Biochemist: What surface of the target does this antibody Fv cover?

Structural biologist: A patch of helix, strand and loops on a DUF5629 domain-containing protein from the Pseudomonas syringae group. Nothing here is measured: structures and effects on binding all come from a predictive model.

Biochemist: The target sequence is MTTTPTTLLAALEATTMLEIDGLHAWDFSLGDELNVECMDGRERKVWRFSKAQVDAATFDESLQSWVINDGNADHRIICLDAFTPSDEDDSAQD

The starting design is VH: QVQLQQSGAELMKPGASVKISCKATGYSKVGFIIAWVKQRPGHGLEWIGEILVAAGRTNYNEKFKGKATFTADTSSNTAYMQLSSLTSEDSAVYYCARLLGLYNVFAYWGQGTTLTVSS VL: DIQMTQTTSSLSASLGDRVTISCRASQDIDNLLNWYQQKPDGTVKLLIYYTDFLQSGVPSRFSGSGSGTDYSLTISNLEQEDIATYFCQQGYSSPFTFGGGTKLEIK

Co-folded model of the target and the binder:
């Protein structure tokens, strides 16, 4: 059982898996910017968001996803935390 | 580029406790999961468990509950594994590795820490 | 627990050969199968994840295949640097488990 975090940053700190625009992230990190890296076969795709853009993200209750703008377009982030991260039965998501 | 640096080899007596460190460079504040893996001489690899460093949330292989304890220091980006009540069965090389939750893969590995427990 | 079996514990081959290392899971693991290389000095690195995706920096002579319970790692055009032990690992369910390893030697 999980609660919806109040900020995207709080969600990211608790997240073990991430989707952006329907792609599973290979890796994600937050240094000066949030970097989200996905693999499409052997091709890398990377999204970068400033800390201000992360802070401005809003949660869409109807789609259960975060909306974040990169200065050009909105992107959707789903934080895929295993709701019971120590139990293999609860990892039935992708 | 993430690199994992482990503390040095340990020679311990039965019944003691030991704490092995794993310091990450190329720092990430989110999505940073450190897993611990045991390799005995002539044996394969065993997953001990993991810690999500930012949240301090742990997941242990049932075999190692009570044996291994994970902690982390987010300010130094260092994970720790403590092994208690050492026996000769704990003699092994121990690795830390960055676990990526997608596919549950150990993507980057520390250099290993050799623990020898002998009387 | 899911048992991972590598029936070949050691393997000898010549430079330039093509070798295949097998790995079998005790149940269907939905392609959540990863391969690792451990060099003689103890250095471990990821080679292949999710059955057939090549990790960045790994030469294209490494490839993976399989599904269900049966998986394999293929190394073509063997080079001296490929002397290592190769482990498979399932990422399907906790506890995550490894095969016993296949040691590759160049004769």
């Amino acid at each position: 059982m999980t609660t919806t975090p109040t900020t995207l940053l709080a969600a990211l700190e608790a997240t073990t898996m991430l989707e952006i625009d329907g792609l599973h992230a290979w890796d994600f990190s937050l240094g000066d910017e949030l970097n989200v890296e996905c693999m499409d076969g052997r091709e890398r795709k990377v999204w970068r968001f400033s800390k201000a853009q992360v802070d401005a993200a809003t949660f869409d209750e109807s789609l259960q996803s975060w909306v974040i703008n990169d200065g050009n377009a909105d992107h959707r982030i789903i934080c895929l935390d295993a709701f019971t991260p120590s139990d293999e039965d609860d990892s039935a998501q992708d | 580029q993430v690199q994992l640096q482990q503390s040095g080899a340990e020679l311990m007596k039965p019944g003691a406790s030991v704490k092995i460190s794993c310091k990450a460079t190329g720092y990430s504040k989110v999505g940073f999961i450190i897993a611990w893996v045991k390799q005995r001489p002539g044996h394969g690899l065993e997953w001990i468990g993991e810690i999500l460093v930012a949240a301090g949330r742990t997941n242990y292989n049932e075999k190692f509950k009570g044996k291994a304890t994970f902690t982390a220091d987010t300010s130094s980006n260092t994970a720790y594994m403590q092994l208690s009540s050492l026996t000769s069965e704990d003699s092994a090389v121990y690795y830390c590795a960055r676990l990526l939750g997608l596919y549950n893969v150990f993507a980057y590995w520390g250099q290993g820490t050799t623990l020898t427990v002998s009387s | 627990d899911i048992q991972m079996t590598q029936t070949t514990s050691s393997l000898s081959a010549s430079l330039g050969d093509r070798v295949t290392i097998s790995c079998r899971a005790s149940q269907d693991i939905d392609n959540l199968l990863n391969w690792y290389q451990q060099k003689p000095d103890g250095t471990v690195k990821l080679l292949i994840y999710y059955t057939d995706f090549l990790q960045s920096g790994v030469p294209s002579r490494f490839s993976g295949s399989g599904s269900g319970t049966d998986y394999s790692l293929t190394i073509s055009n063997l080079e001296q640097e490929d002397i290592a032990t190769y482990f498979c690992q399932q990422g399907y369910s906790s506890p995550f488990t490894f095969g016993g390893g296949t040691k590759l030697e160049i004769k």

Numbering is sequential along each chain. HC and LC mark the antibody's heavy and light chains; unmarked residues are the target's.

Round one brings HC G101K, L102H and A107K. HC G101 grazes T16 and M17, HC L102 rests on H24, and HC A107 has no steady partner. Which way does predicted affinity move?

Structural biologist: Upward, making this the best design so far. The pose shifts: HC K101 packs against T16 and M17, HC H102 spans H24, A25 and W26, and HC K107 lies on W26 and forms a salt bridge with D27. Longer reach and complementary charge probably help, though the three share the credit.

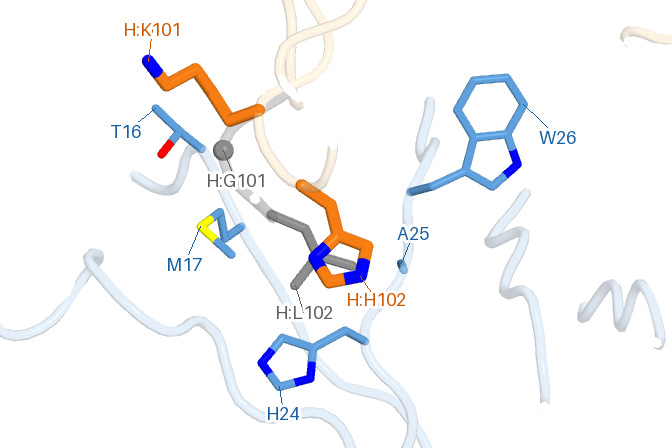
HC L102H and G101K beside T16, M17 and H24 to W26, with old side chains gray, new ones orange and target residues blue. These views use one predicted model apiece and draw its polar contacts as dashes; some don't hold up in repeat predictions, and the text doesn't count them.

Biochemist: Round two tries HC G31R and L100P. The glycine skims L12, T15 and F28; the leucine covers W26 and D27. Is this variant expected to bind worse?

Structural biologist: Yes, far worse, and the model cannot place it confidently. Arginine may crowd a tight spot, or proline may distort CDR-H3.

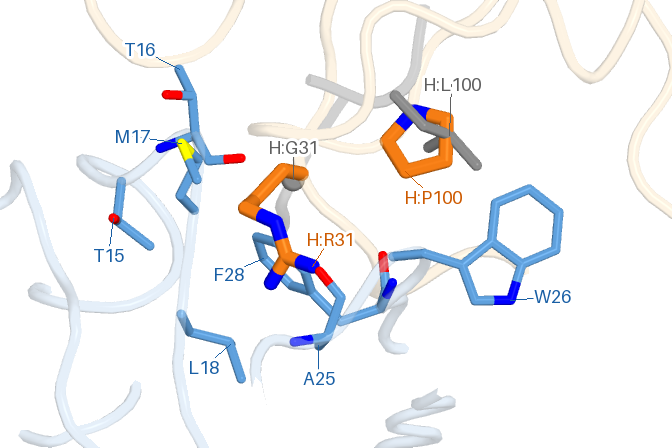
HC G31R and L100P overlaid on the earlier pose, near T15 to L18, W26 and F28.

Biochemist: Round three pairs HC L100R with K107A, changing two residues that touch W26 and D27. Should we predict a gain in binding?

Structural biologist: No, a loss. HC R100 keeps the packing and bridges to D27, but HC A107 loses contact and the pose shifts. Relocating the positive charge apparently doesn't replace the lysine.

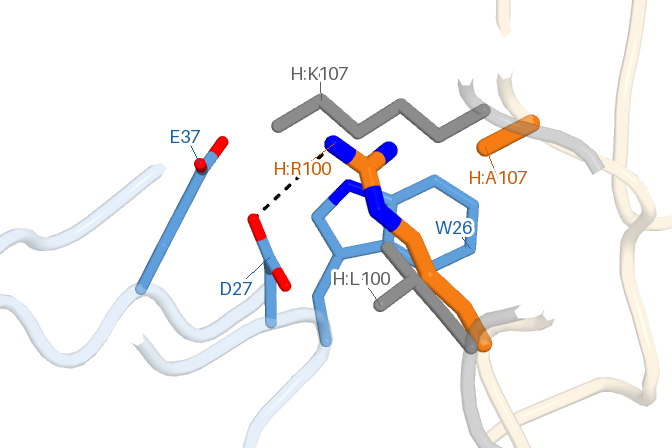
HC L100R and K107A with W26, D27 and E37.

Biochemist: Round four is HC G31S, at that skimming glycine, and HC I33V, which packs on T16. Where does modelled affinity go?

Structural biologist: Down. The serine hydrogen-bonds to the E13 backbone, and the valine touches T16 and F83. But the binder moves, and HC S28 stops packing on L30, as does HC V30 on L12. The new bond may cost more than it returns.

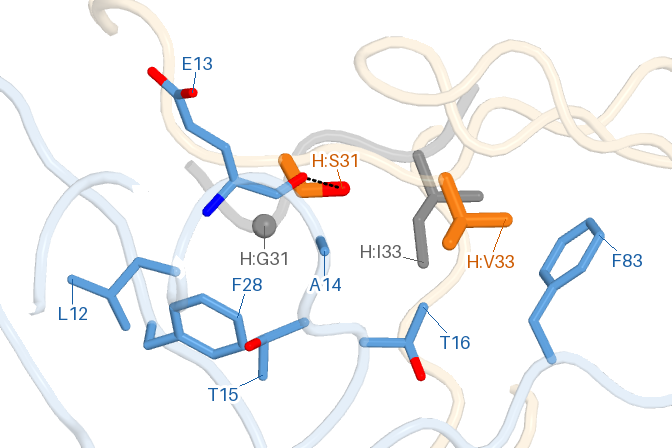
HC G31S and I33V near L12 to T16, F28 and F83.

Biochemist: Round five has HC Y103F and LC F53D, whose original rings lie on W26 and M39 respectively. Is predicted binding weaker?

Structural biologist: Yes, weaker. HC F103 still meets W26, but LC D53 loses M39 and the pose changes. Aspartate is a poor partner for greasy methionine, so I suspect that mutation more.

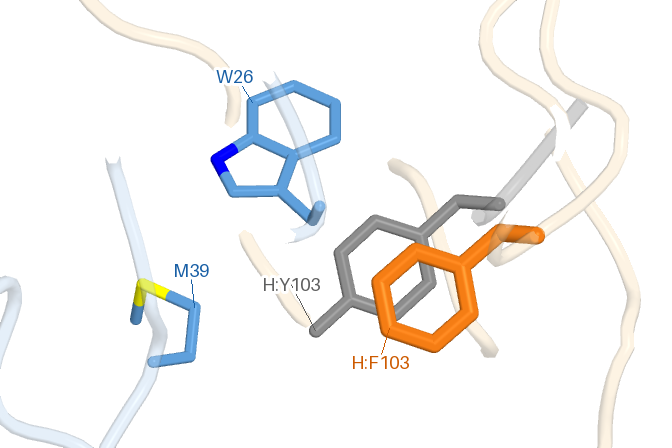
HC Y103F with W26 and M39.

Biochemist: Round six combines HC S28Q, HC V105S and LC D52G. HC S28 packs on L30 and hydrogen-bonds to its backbone, HC V105 touches W26, and LC D52 pairs with R42. Does the model make this a gain-of-binding variant?

Structural biologist: No, it loses heavily. The glutamine and serine only brush their partners, the R42 salt bridge disappears, and HC K101 leaves T16 as the pose shifts. Weakening three anchors together probably explains it.

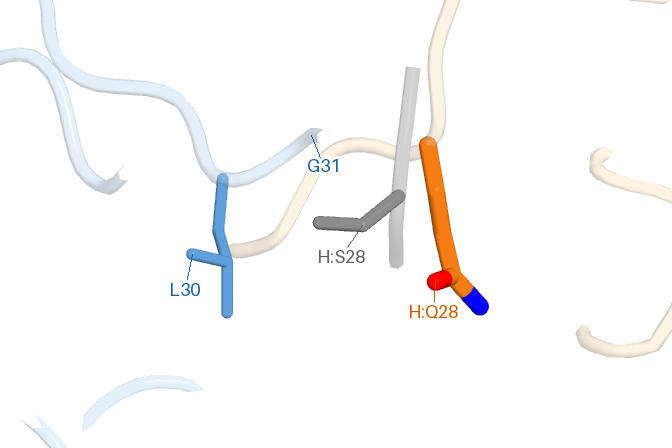
HC S28Q beside the target's L30 and G31.

Biochemist: Round seven revisits HC K107A, at the lysine on W26 and D27, alongside LC L32N, which has no steady contact. Which direction is predicted?

Structural biologist: Downward. Neither new residue holds the target, though HC I33 and HC E50 reach F83 in a shifted pose. Both variants removing this lysine suffer, suggesting it matters, although neither isolates it.

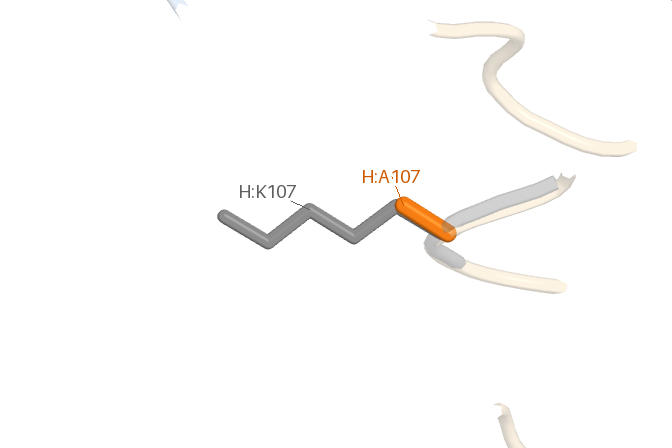
HC K107A with the old binder overlaid on the new pose, and no target residue close enough to draw.

Biochemist: Round eight tries HC S28K, at the serine gripping L30, and HC L52Y, at a leucine against T16. Should we expect poorer binding?

Structural biologist: Yes, much poorer. The tyrosine still touches T16, but the lysine keeps only the backbone-to-backbone bond with L30. The pose shifts and HC H102 loses A25. Serine's compact, hydrogen-bonding side chain seems hard to replace, though tyrosine's bulk may contribute.

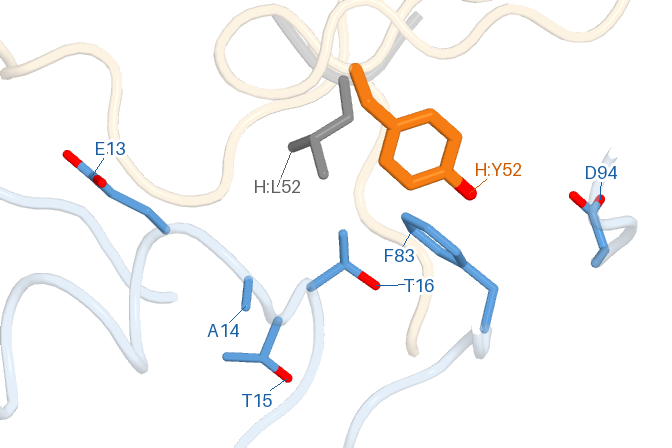
HC L52Y near E13 to T16 and F83.

Biochemist: Round nine returns to HC I33V, over T16, with LC F96L, which lacks a steady target contact. Is that a computed gain?

Structural biologist: Yes, and it becomes the best design so far. The valine keeps T16, while LC L96 makes no steady contact. HC G31 gains a backbone bond with L12 and HC L52 reaches A14, though HC R98 loses its salt bridge to D27. Smaller side chains may let the loops settle. This also casts suspicion on the serine in round four.

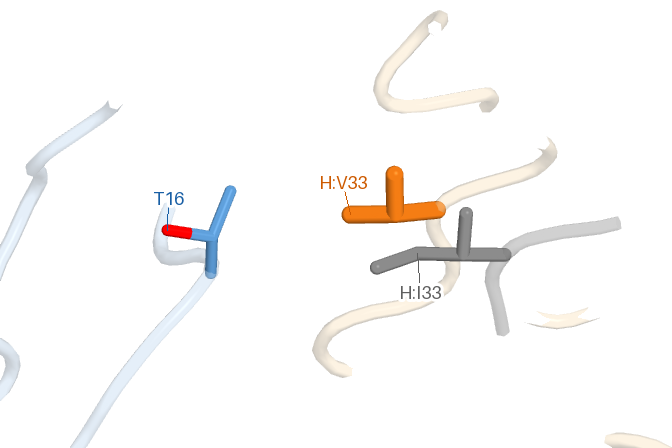
HC I33V beside T16.

Biochemist: Round ten makes HC V30S and V105P. The first valine nestles among L12, F28, S29 and L30; the second touches W26. How does predicted affinity respond?

Structural biologist: It falls sharply. Proline retains W26, but serine merely grazes L30, and the HC G31 bond to L12 goes. Serine is probably too small and polar for that hydrophobic cluster; proline could also strain its loop.

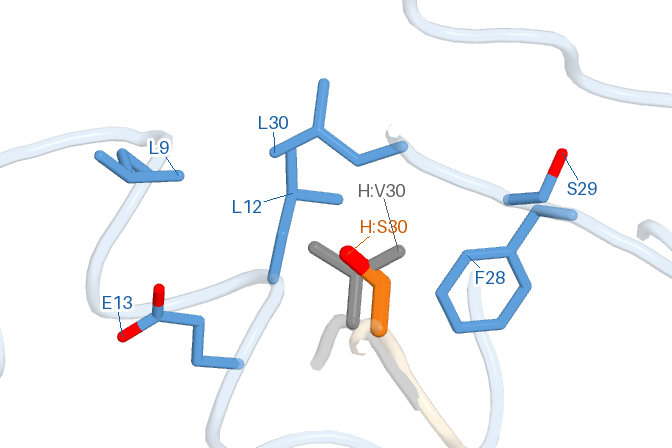
HC V30S with L9, L12, E13 and F28 to L30.

Biochemist: Round eleven is HC R57N and N104D. The arginine bonds to the A14 backbone and pairs with D81; the asparagine has no steady partner. Does this bind worse in the model?

Structural biologist: Yes, far worse. HC N57 trades both interactions for packing on F83, and HC D104 remains unengaged. Losing that salt bridge while adding negative charge likely suits this acidic target badly.

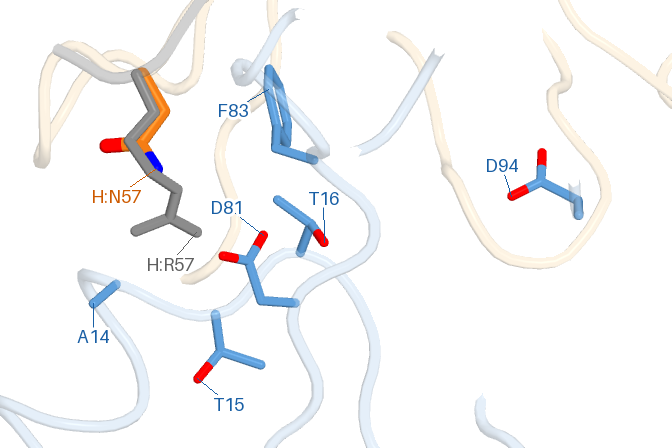
HC R57N near A14 to T16, D81 and F83.

Biochemist: Round twelve tries HC V105L, against W26, and LC L54V, at the fringe of R44. Would you predict a gain?

Structural biologist: No, it is about neutral, so neither is kept. Both contacts persist, suggesting these conservative hydrophobic swaps are tolerated.

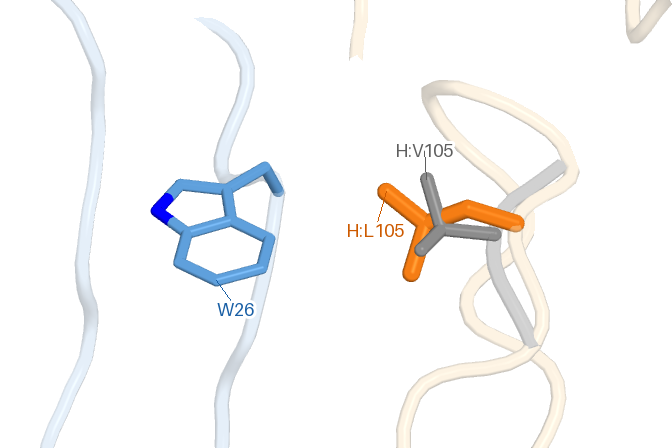
HC V105L beside W26.

Biochemist: Round thirteen combines HC G31E, HC V105A and LC Y49W. The glycine bonds to L12 through its backbone, the other two touch W26, and the tyrosine also hydrogen-bonds to R44. Which way does computed affinity go?

Structural biologist: Downward. Both W26 contacts survive, but the tryptophan exchanges the R44 bond for packing on M39. The glutamate touches L30 and sits near the like-charged E13, and the binder shifts. Repulsion may contribute, but crowding would fit all three replacements of this glycine.

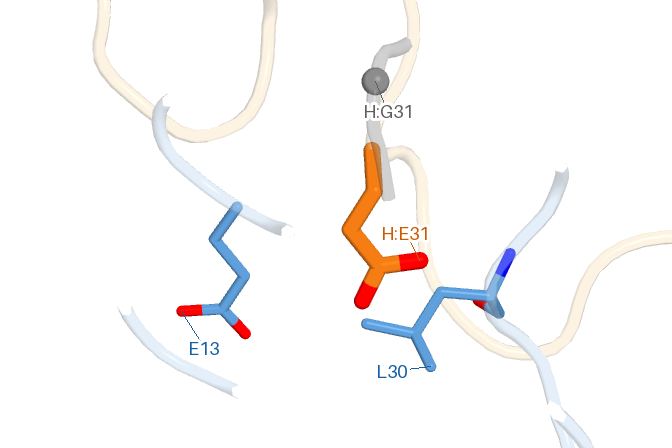
HC G31E with E13 and L30, the old binder overlaid on the new pose.

Biochemist: Round fourteen brings HC K29Y, where lysine lies against E13, and HC V30W, in the cluster around F28. Is binding expected to suffer?

Structural biologist: Yes, severely. The tyrosine only skims F28 to L30, while the tryptophan leaves the cluster for E13. Hydrogen bonds to L12, A14 and L30 vanish in the altered pose. The rings are probably too bulky here.

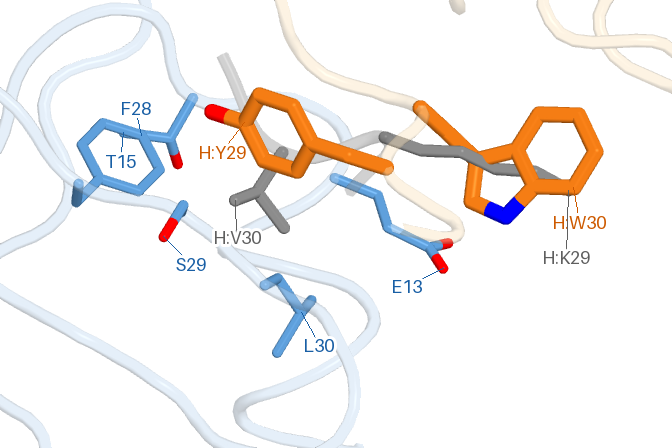
HC V30W and K29Y near E13, T15 and F28 to L30, the old binder overlaid on the new pose.

Biochemist: Round fifteen pairs HC F32L with LC S94D; neither position steadily touches the target. Should this count as a predicted gain?

Structural biologist: Yes, giving a new best design so far. Neither new residue makes steady contact, so the cause is unclear and perhaps indirect. HC Y27 gains S29, HC S28 gains a backbone bond with L30, and HC R98 regains D27, while HC V30 loses S29 and HC G31 its bond to L12.

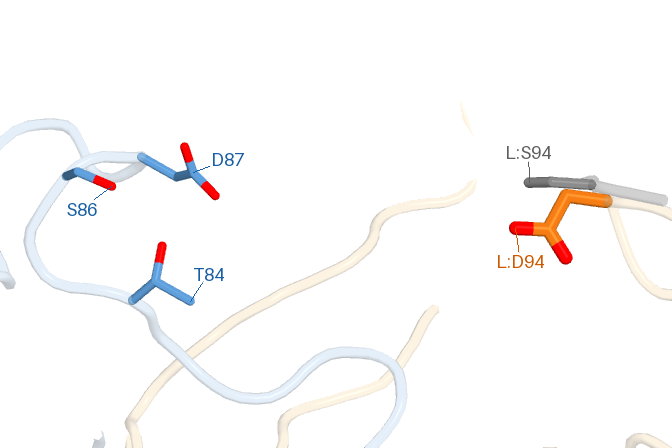
LC S94D near T84, S86 and D87.

Biochemist: Which design is best overall?

Structural biologist: That one, carrying HC F32L, I33V, G101K, L102H and A107K, plus LC S94D and F96L. Its interface is confidently modelled, and it is predicted to bind far better than the start.

Its sequence is VH: QVQLQQSGAELMKPGASVKISCKATGYSKVGLVIAWVKQRPGHGLEWIGEILVAAGRTNYNEKFKGKATFTADTSSNTAYMQLSSLTSEDSAVYYCARLLKHYNVFKYWGQGTTLTVSS VL: DIQMTQTTSSLSASLGDRVTISCRASQDIDNLLNWYQQKPDGTVKLLIYYTDFLQSGVPSRFSGSGSGTDYSLTISNLEQEDIATYFCQQGYSDPLTFGGGTKLEIK

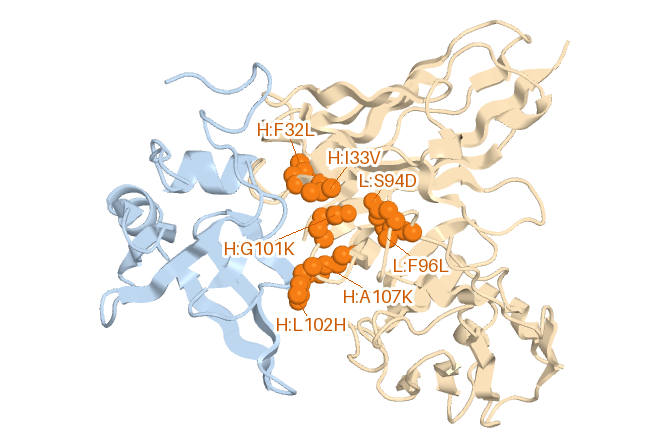
The final complex, target pale blue and binder pale orange, with side chains that differ from the start as orange spheres.

Biochemist: So what does this target want from a binder?

Structural biologist: With the caution that mutations came in groups, the predictions favor surrounding W26 with HC L100, H102, Y103, V105 and K107, plus LC Y49. They favor complementary charges: HC R98 and K107 at D27, HC R57 at D81, and LC D52 at R42. HC K101 covers T16 and M17, and LC F53 gives M39 a hydrophobic partner.

In CDR-H1 they favor compact residues: HC S28 bonding to L30, HC V30 against L12, F28 and L30, and glycine at HC position 31. They disfavor bulk along that stretch, small polar replacements for hydrophobic anchors, and giving up the salt bridges from HC R57 or K107.